# Nanobody edits against a DUF3277 domain-containing protein

The target was a DUF3277 domain-containing protein from Pseudomonadota.

Target sequence: MELTHVIVPKTSIGGVTIGENISKVQARLSGRYKTENGAHSLTIENGLITAYHDADGIISALSCNADFKGNFENRLWPGMTVADVLKHSRQQVAWSGFVQIDQISGVGLSLPEECDDFDALTDHLDLDFVFNELWVYVF

Starting nanobody, numbered sequentially along the chain: QLQLVESGGGLVQAGGSMRLSCAASGFTLGPYVGWHRQAPGKQRELVAKILFEHIYYDDSVKGRFTISRDNTKNTVYLQMNSLKVEDTAVYYCAAKTFIDNERTTYWGQGTQVTVSS

Structure prediction before any mutation:
Amino acid sequence: MELTHVIVPKTSIGGVTIGENISKVQARLSGRYKTENGAHSLTIENGLITAYHDADGIISALSCNADFKGNFENRLWPGMTVADVLKHSRQQVAWSGFVQIDQISGVGLSLPEECDDFDALTDHLDLDFVFNELWVYVF
Amino acid sequence: QLQLVESGGGLVQAGGSMRLSCAASGFTLGPYVGWHRQAPGKQRELVAKILFEHIYYDDSVKGRFTISRDNTKNTVYLQMNSLKVEDTAVYYCAAKTFIDNERTTYWGQGTQVTVSS
Repeated sequence: MELTHVIVPKTSIGGVTIGENISKVQARLSGRYKTENGAHSLTIENGLITAYHDADGIISALSCNADFKGNFENRLWPGMTVADVLKHSRQQVAWSGFVQIDQISGVGLSLPEECDDFDALTDHLDLDFVFNELWVYVF
Repeated sequence: QLQLVESGGGLVQAGGSMRLSCAASGFTLGPYVGWHRQAPGKQRELVAKILFEHIYYDDSVKGRFTISRDNTKNTVYLQMNSLKVEDTAVYYCAAKTFIDNERTTYWGQGTQVTVSS
């Protein structure tokens, strides 16, 4: 399996898909990519993509770091600045630890850990602030 | 029907310990759970949260408080050690989720923690 450059809300990052078993994913990546098992995660290429899973190994959420070269529809990618987000979206809401754009659920940029909910990005973050992590989720 | 229920609060002397529990009923806790507190005359503030595997603590409690969860019991906990008088507040648990594509935050009713000197 080769990782792609596609992010699909509620579904996948780079072809790693929510609802898959991490043992099958790890087997498909074997010999091409580095993988590491955590207690509830499978880390691919030192955090390029991380799959979070339940006790049965079923993937429930995904993250990627700013080294991942993929995006969602050229509108969201890890490594965006606040200015980039404002340029590529009409609405931005910080909720549940993520920035959501344009009411698109199931994908978002990670907020700083100390941040809580807010409606305007620039009330709390500078225009040059960099979002280093993007999540795909189904909750 | 859908609710969070806190327990474990009460009166404790400074330097003591207390464990708060928060059980969800009518829904399953998602990846975001947190504890907030509100002291008299102050706004509610975030104390600790879990988002997937990321854990945050406010600087005022870091090293003294520990948030954890037990998904088999659908419950989140706050272990509070080395309590100070300034930790006196009503403590609320929170869970964030989507219901019918709406962003939803569930709050508990709150449990009083009083730390005496």

All structures and binding effects here were computed rather than measured.

## CDR3 and its neighbors around target W95

The first mutant combined Y56W and R103L. Binder Y56 in CDR2 lay against target E113 and E114, and R103 in CDR3 against target V93 and W95. Following these edits, the binder was predicted to bind far less tightly, so the start remained the baseline. No reliable pose emerged to show which edit was responsible.

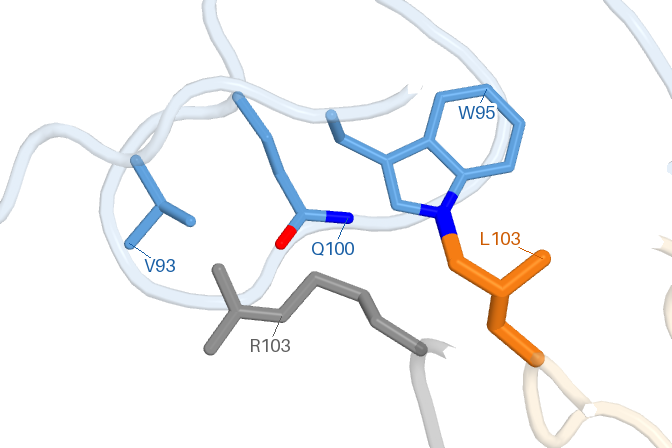
R103L beside target V93, W95 and Q100, with the old side chain gray, the new one orange and target residues blue. Dashes in these pictures mark polar contacts in a single prediction; the text goes by what most predictions agree on, which may be fewer bonds.

Next, R103F came with Y32K, which replaced a CDR1 tyrosine resting on target S96. The calculations indicated that the pair strongly disfavored complex formation, and it was dropped. The binder could not be placed with confidence. Phenylalanine can stack on tryptophan, but it lacks arginine's charge and flexible reach, which may have mattered.

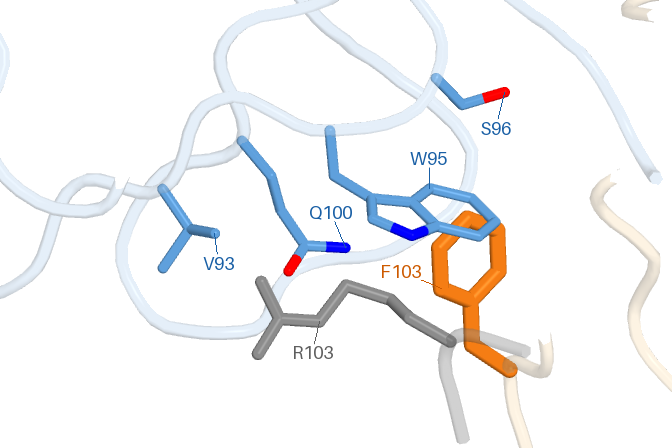
R103F laid onto the baseline pose, near target V93, W95, S96 and Q100.

T97L and T104P changed two CDR3 threonines that grazed target W95, with T97 also brushing target F139. With these edits, recognition was expected to deteriorate sharply, and the baseline stood. There was no dependable complex to inspect. Proline removes a backbone hydrogen-bond donor and restricts the chain, so a distorted CDR3 was one possibility.

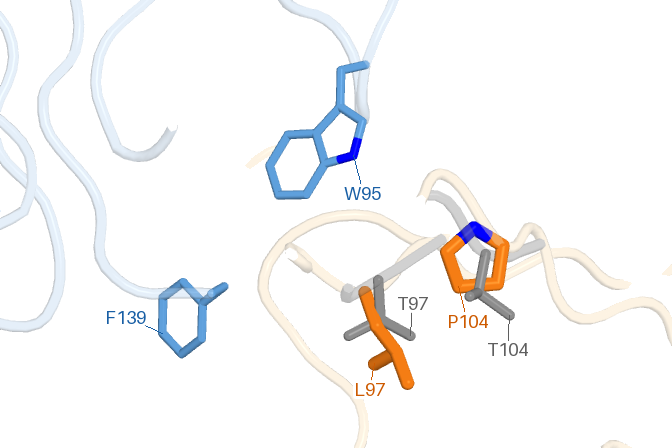
T97L and T104P near target W95 and F139.

## The acidic loop and the CDR2 face

K49Q and K96N replaced two binder lysines. K49 hydrogen-bonded to the target backbone at E113 and C115, while K96 lay along target W95 and S96 and formed salt bridges with target D116 and D117. Together, the edits gave a severely compromised predicted affinity and were discarded. No convincing pose remained, plausibly because neutral amides could not complement this acidic loop.

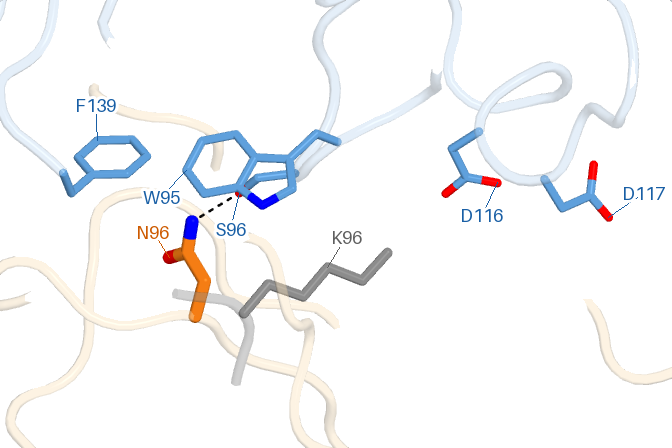
K96N among target W95, S96, D116, D117 and F139.

L51Y and E53Y both fell in CDR2, where L51 touched target F98 and E53 touched target Y52. The short version: likely no change in binding, so neither was kept. Binder Y51 contacted target S96, G97 and F98 and hydrogen-bonded to the backbone of target L111, while Y53 met target H40, Y52 and W135. Binder F98, however, lost target S105 and F139, perhaps offsetting those gains.

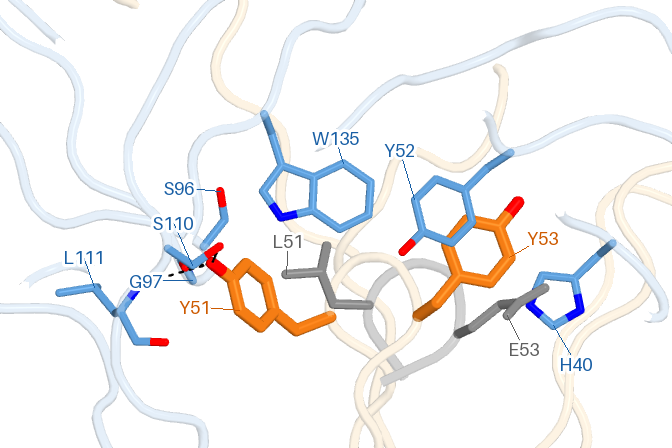
L51Y and E53Y with target H40, Y52, S96, G97, L111 and W135.

## Along CDR3 and the target's aromatic surface

L51W and R103W put tryptophans in place of the leucine on target F98 and the arginine on target V93 and W95. This mutant was predicted to bind much less tightly and was set aside. Its placement was uncertain. Two bulky rings may have been hard to accommodate, although position 51 had accepted tyrosine and loss of R103 was a recurring suspect.

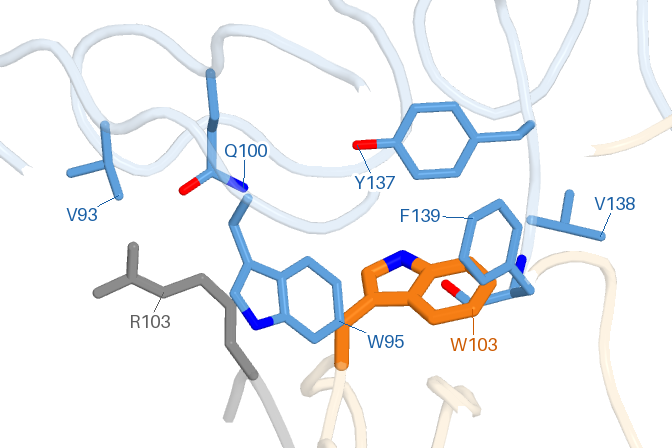
R103W laid onto the baseline pose, near target V93, W95, Q100, Y137 and F139.

N101R and T105Y altered CDR3 residues in glancing contact with target K10 and W95, respectively. The calculations found the pair roughly neutral toward complex formation, and the baseline stayed. Binder R101 hydrogen-bonded to target Q103, and Y105 settled on target W95. The pose shifted, though, costing K49 its bond to the target E113 backbone and L51 its contact with target F98. It looked like an even trade.

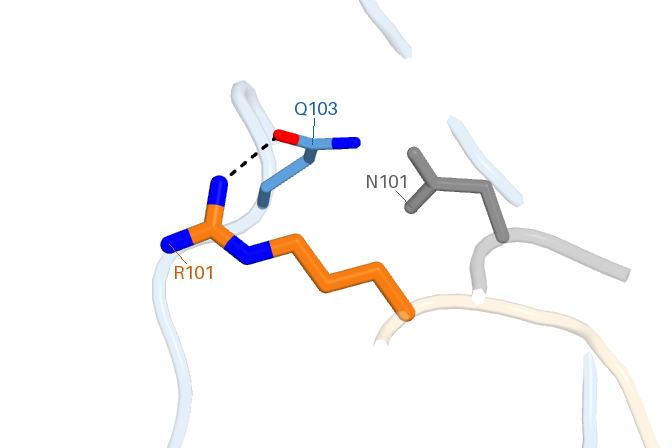
N101R beside target Q103, with the baseline binder laid onto the new pose.

K96L replaced the lysine paired with target D116 and D117, and T104W enlarged a residue at the fringe of target W95. With both made, modelled recognition deteriorated badly, and neither was retained. No trustworthy pose was found. Leucine could mimic lysine's hydrocarbon stem but not its charged tip, a likely liability beside two aspartates.

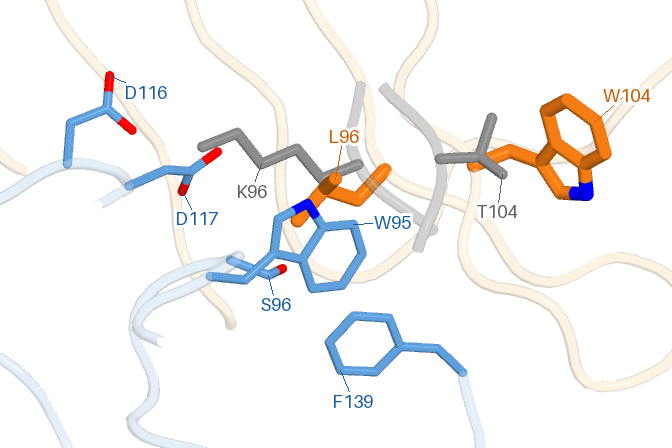
K96L and T104W laid onto the baseline pose, near target W95, S96, D116 and D117.

K96V changed the same salt-bridging lysine, this time with T97N at the threonine skimming target W95 and F139. Predicted affinity was heavily compromised, leaving the baseline in place. The binding geometry was again unresolved. Asparagine, leucine and valine at 96 all pointed to a need for positive charge, though each had come with a second edit.

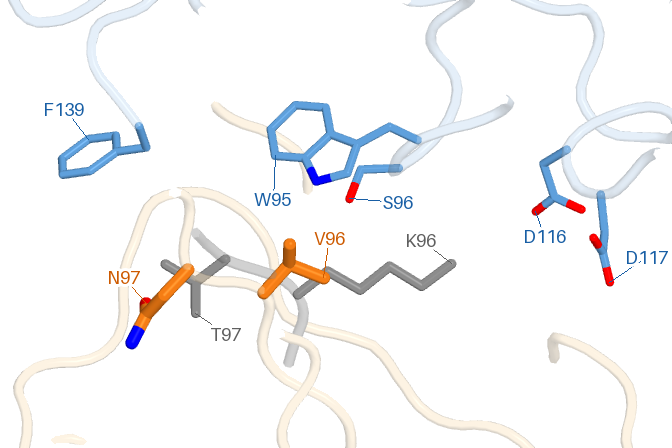
K96V and T97N near target W95, S96, D116, D117 and F139.

## Where CDR2 and CDR3 flank the target's C-terminus

F52H and E53D changed adjacent CDR2 residues. Binder F52 nestled against target A61, W135 and F139, and E53 against target Y52. In short: likely much worse binding, and the mutant was dropped. Without a credible pose, the reason was only a guess: histidine may have been too polar for that hydrophobic patch, or aspartate too short.

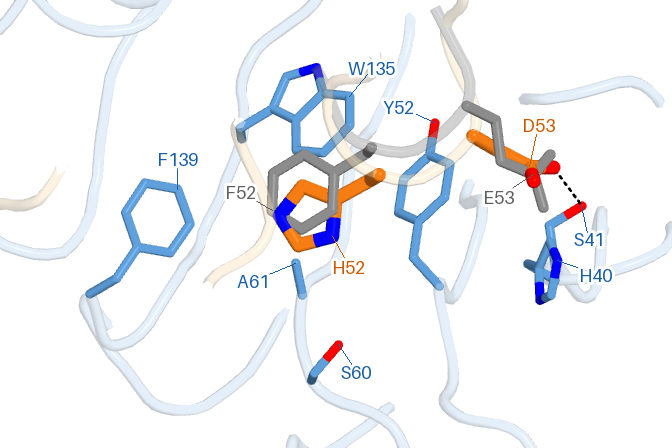
F52H and E53D among target H40, Y52, A61, W135 and F139.

Y56H was paired with F98E. Binder Y56 leaned on target E113 and E114, while binder F98 in CDR3 contacted target W95, S105 and F139. Following these edits, the binder was predicted to bind far more tightly, and it became the baseline.

H56 kept the tyrosine's partners. E98 still lay against target W95 and F139 but added hydrogen bonds to target Q100 and S105, and binder F52 gained target F98 and Y137. Glutamate probably suited this mixed site, offering methylenes to the rings and a carboxylate to the polar groups. Neither edit was tested alone, so the credit could not be divided.

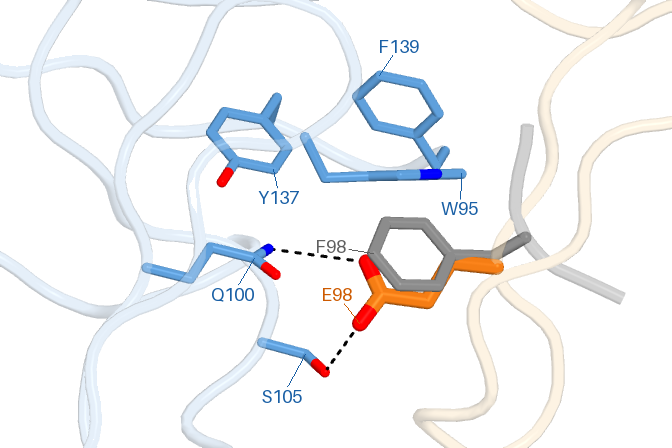
F98E with target W95, Q100, S105, Y137 and F139.

H54K and N101D followed. In the new baseline, binder H54 touched target Y52 and W135, and N101 hydrogen-bonded to target K10 and S105. The calculations indicated that the pair favored complex formation, and both were carried forward. K54 formed a salt bridge with target E133 while staying on W135, and D101 formed one with target K10 while staying against S105. Matching charges at both sites was the likely benefit.

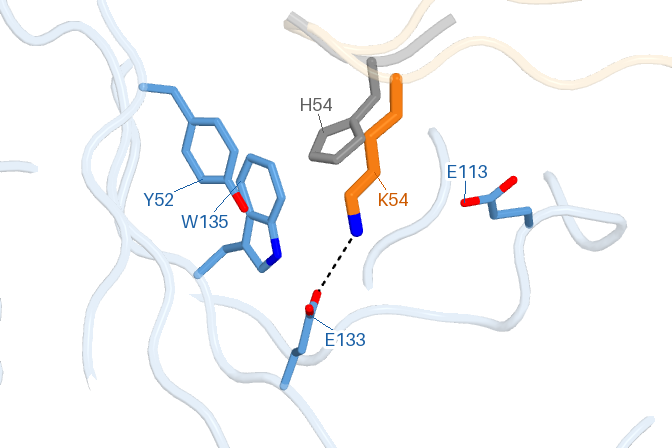
H54K near target Y52, E113, E133 and W135.

E98Y and R103F made two CDR3 positions aromatic. Both old residues touched target W95 and hydrogen-bonded to target Q100, and E98 also shared a backbone hydrogen bond with target F139. With these edits, recognition was expected to deteriorate greatly, so the baseline held. No clear pose emerged. The result suggested that extra rings could not replace the polar network around target Q100.

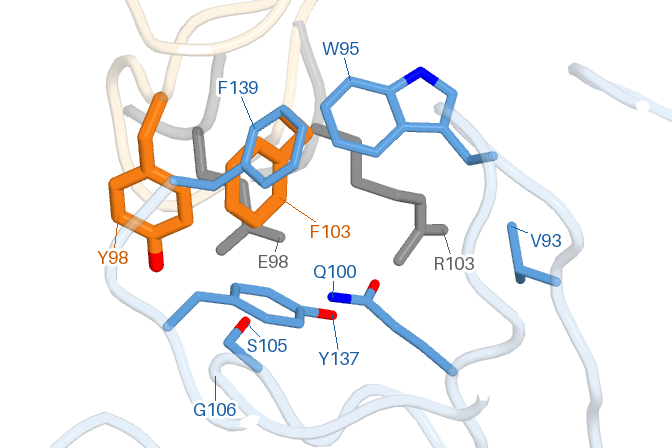
E98Y and R103F laid onto the baseline pose, near target V93, W95, Q100, S105 and F139.

L51V shortened the CDR2 leucine touching target F98 and F139, and T104Y replaced a threonine that scarcely reached target W95. Introduced together, they gave an improved predicted affinity and joined the baseline. V51 kept only target F98, Y104 remained peripheral, and binder E98 lost its hydrogen bond to target S105. These contacts did not explain the gain.

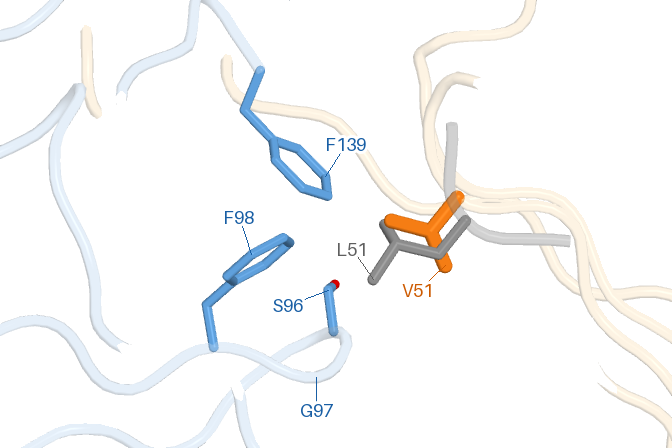
L51V beside target S96, G97, F98 and F139.

P31G and V51R replaced the CDR1 proline on target F139 and the valine on target F98. The short version: likely worse binding, so neither was adopted. R51 hydrogen-bonded to target S110 and the backbone of target S96 and G97, but G31 hardly reached F139. The salt bridges from binder K54 to target E113 and from K96 to target D116 also disappeared. Those losses, perhaps with a looser CDR1, may have outweighed the new bonds.

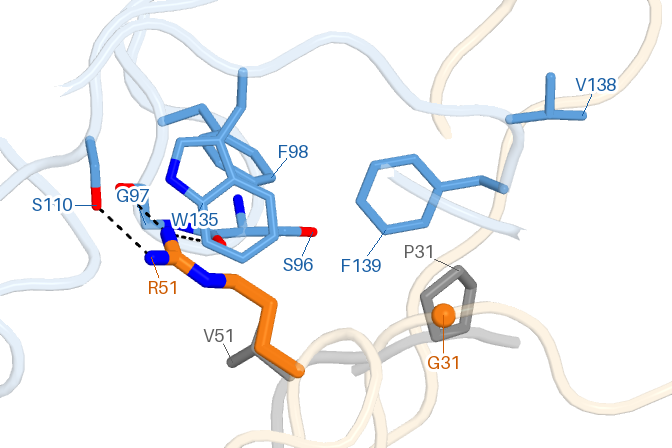
V51R and P31G with target S96, G97, F98, S110 and F139.

K96R and E98D each preserved a charge in CDR3. Binder K96 bridged to target D116 and D117, while E98 contacted target W95, Q100 and F139. Following these edits, the binder was predicted to bind far less tightly, and the baseline was unchanged. R96 kept both salt bridges but lost target S96. D98 still touched target F139, but lost the backbone bond to it, along with target W95 and Q100. Aspartate's shorter reach was a plausible cause, though arginine's bulk could have contributed.

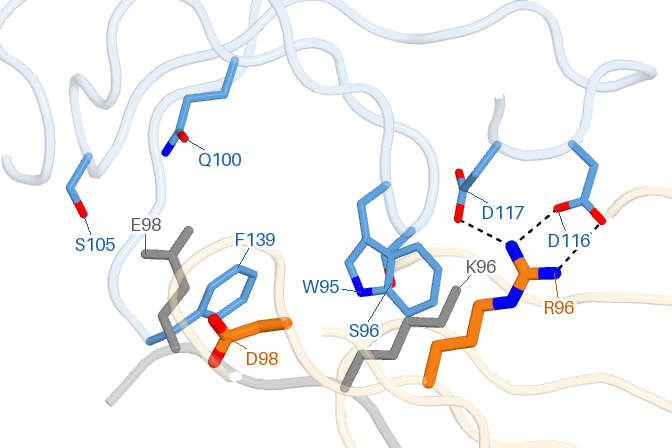
K96R and E98D among target W95, S96, Q100, D116, D117 and F139.

## The interface as a whole

The best design carried L51V, H54K, Y56H, F98E, N101D and T104Y. It ranked far above the start, with a confidently predicted interface.

Final sequence: QLQLVESGGGLVQAGGSMRLSCAASGFTLGPYVGWHRQAPGKQRELVAKIVFEKIHYDDSVKGRFTISRDNTKNTVYLQMNSLKVEDTAVYYCAAKTEIDDERYTYWGQGTQVTVSS

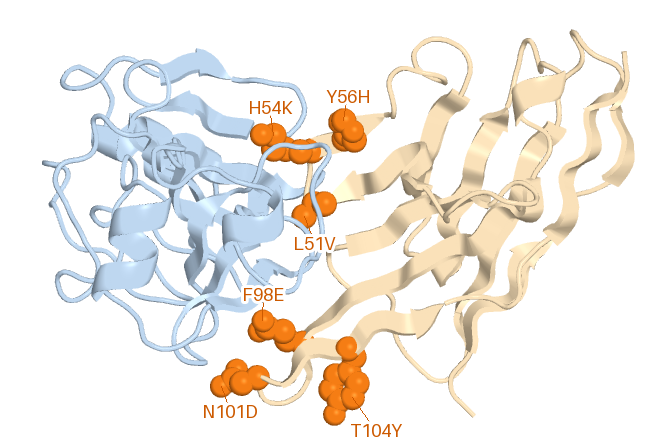
The whole final complex, with the target pale blue, the binder pale orange and side chains that differ from the start as orange spheres.

The predictions favored positive charge facing the target's acidic loop, E113 to D117, supplied by binder K49, K96 and K54, whose partner in the final model was target E113 rather than E133. They also favored hydrophobic contact with the target's aromatics: binder F52 against target F98, W135, Y137 and F139, a compact V51 beside it, and P31 on target F139.

Around target W95, the preference was for long side chains with charged tips, binder E98 and R103, with D101 nearby pairing with target K10. Binder Y32 and H56 added hydrogen bonds to target D116 and E113, respectively.

The predictions argued against neutralizing K96, making position 103 hydrophobic, shortening E98 or making it aromatic, and putting a polar ring at 52. Extra contacts did not help when existing ones were lost. Since every mutant carried two edits, each single-position preference remained an inference.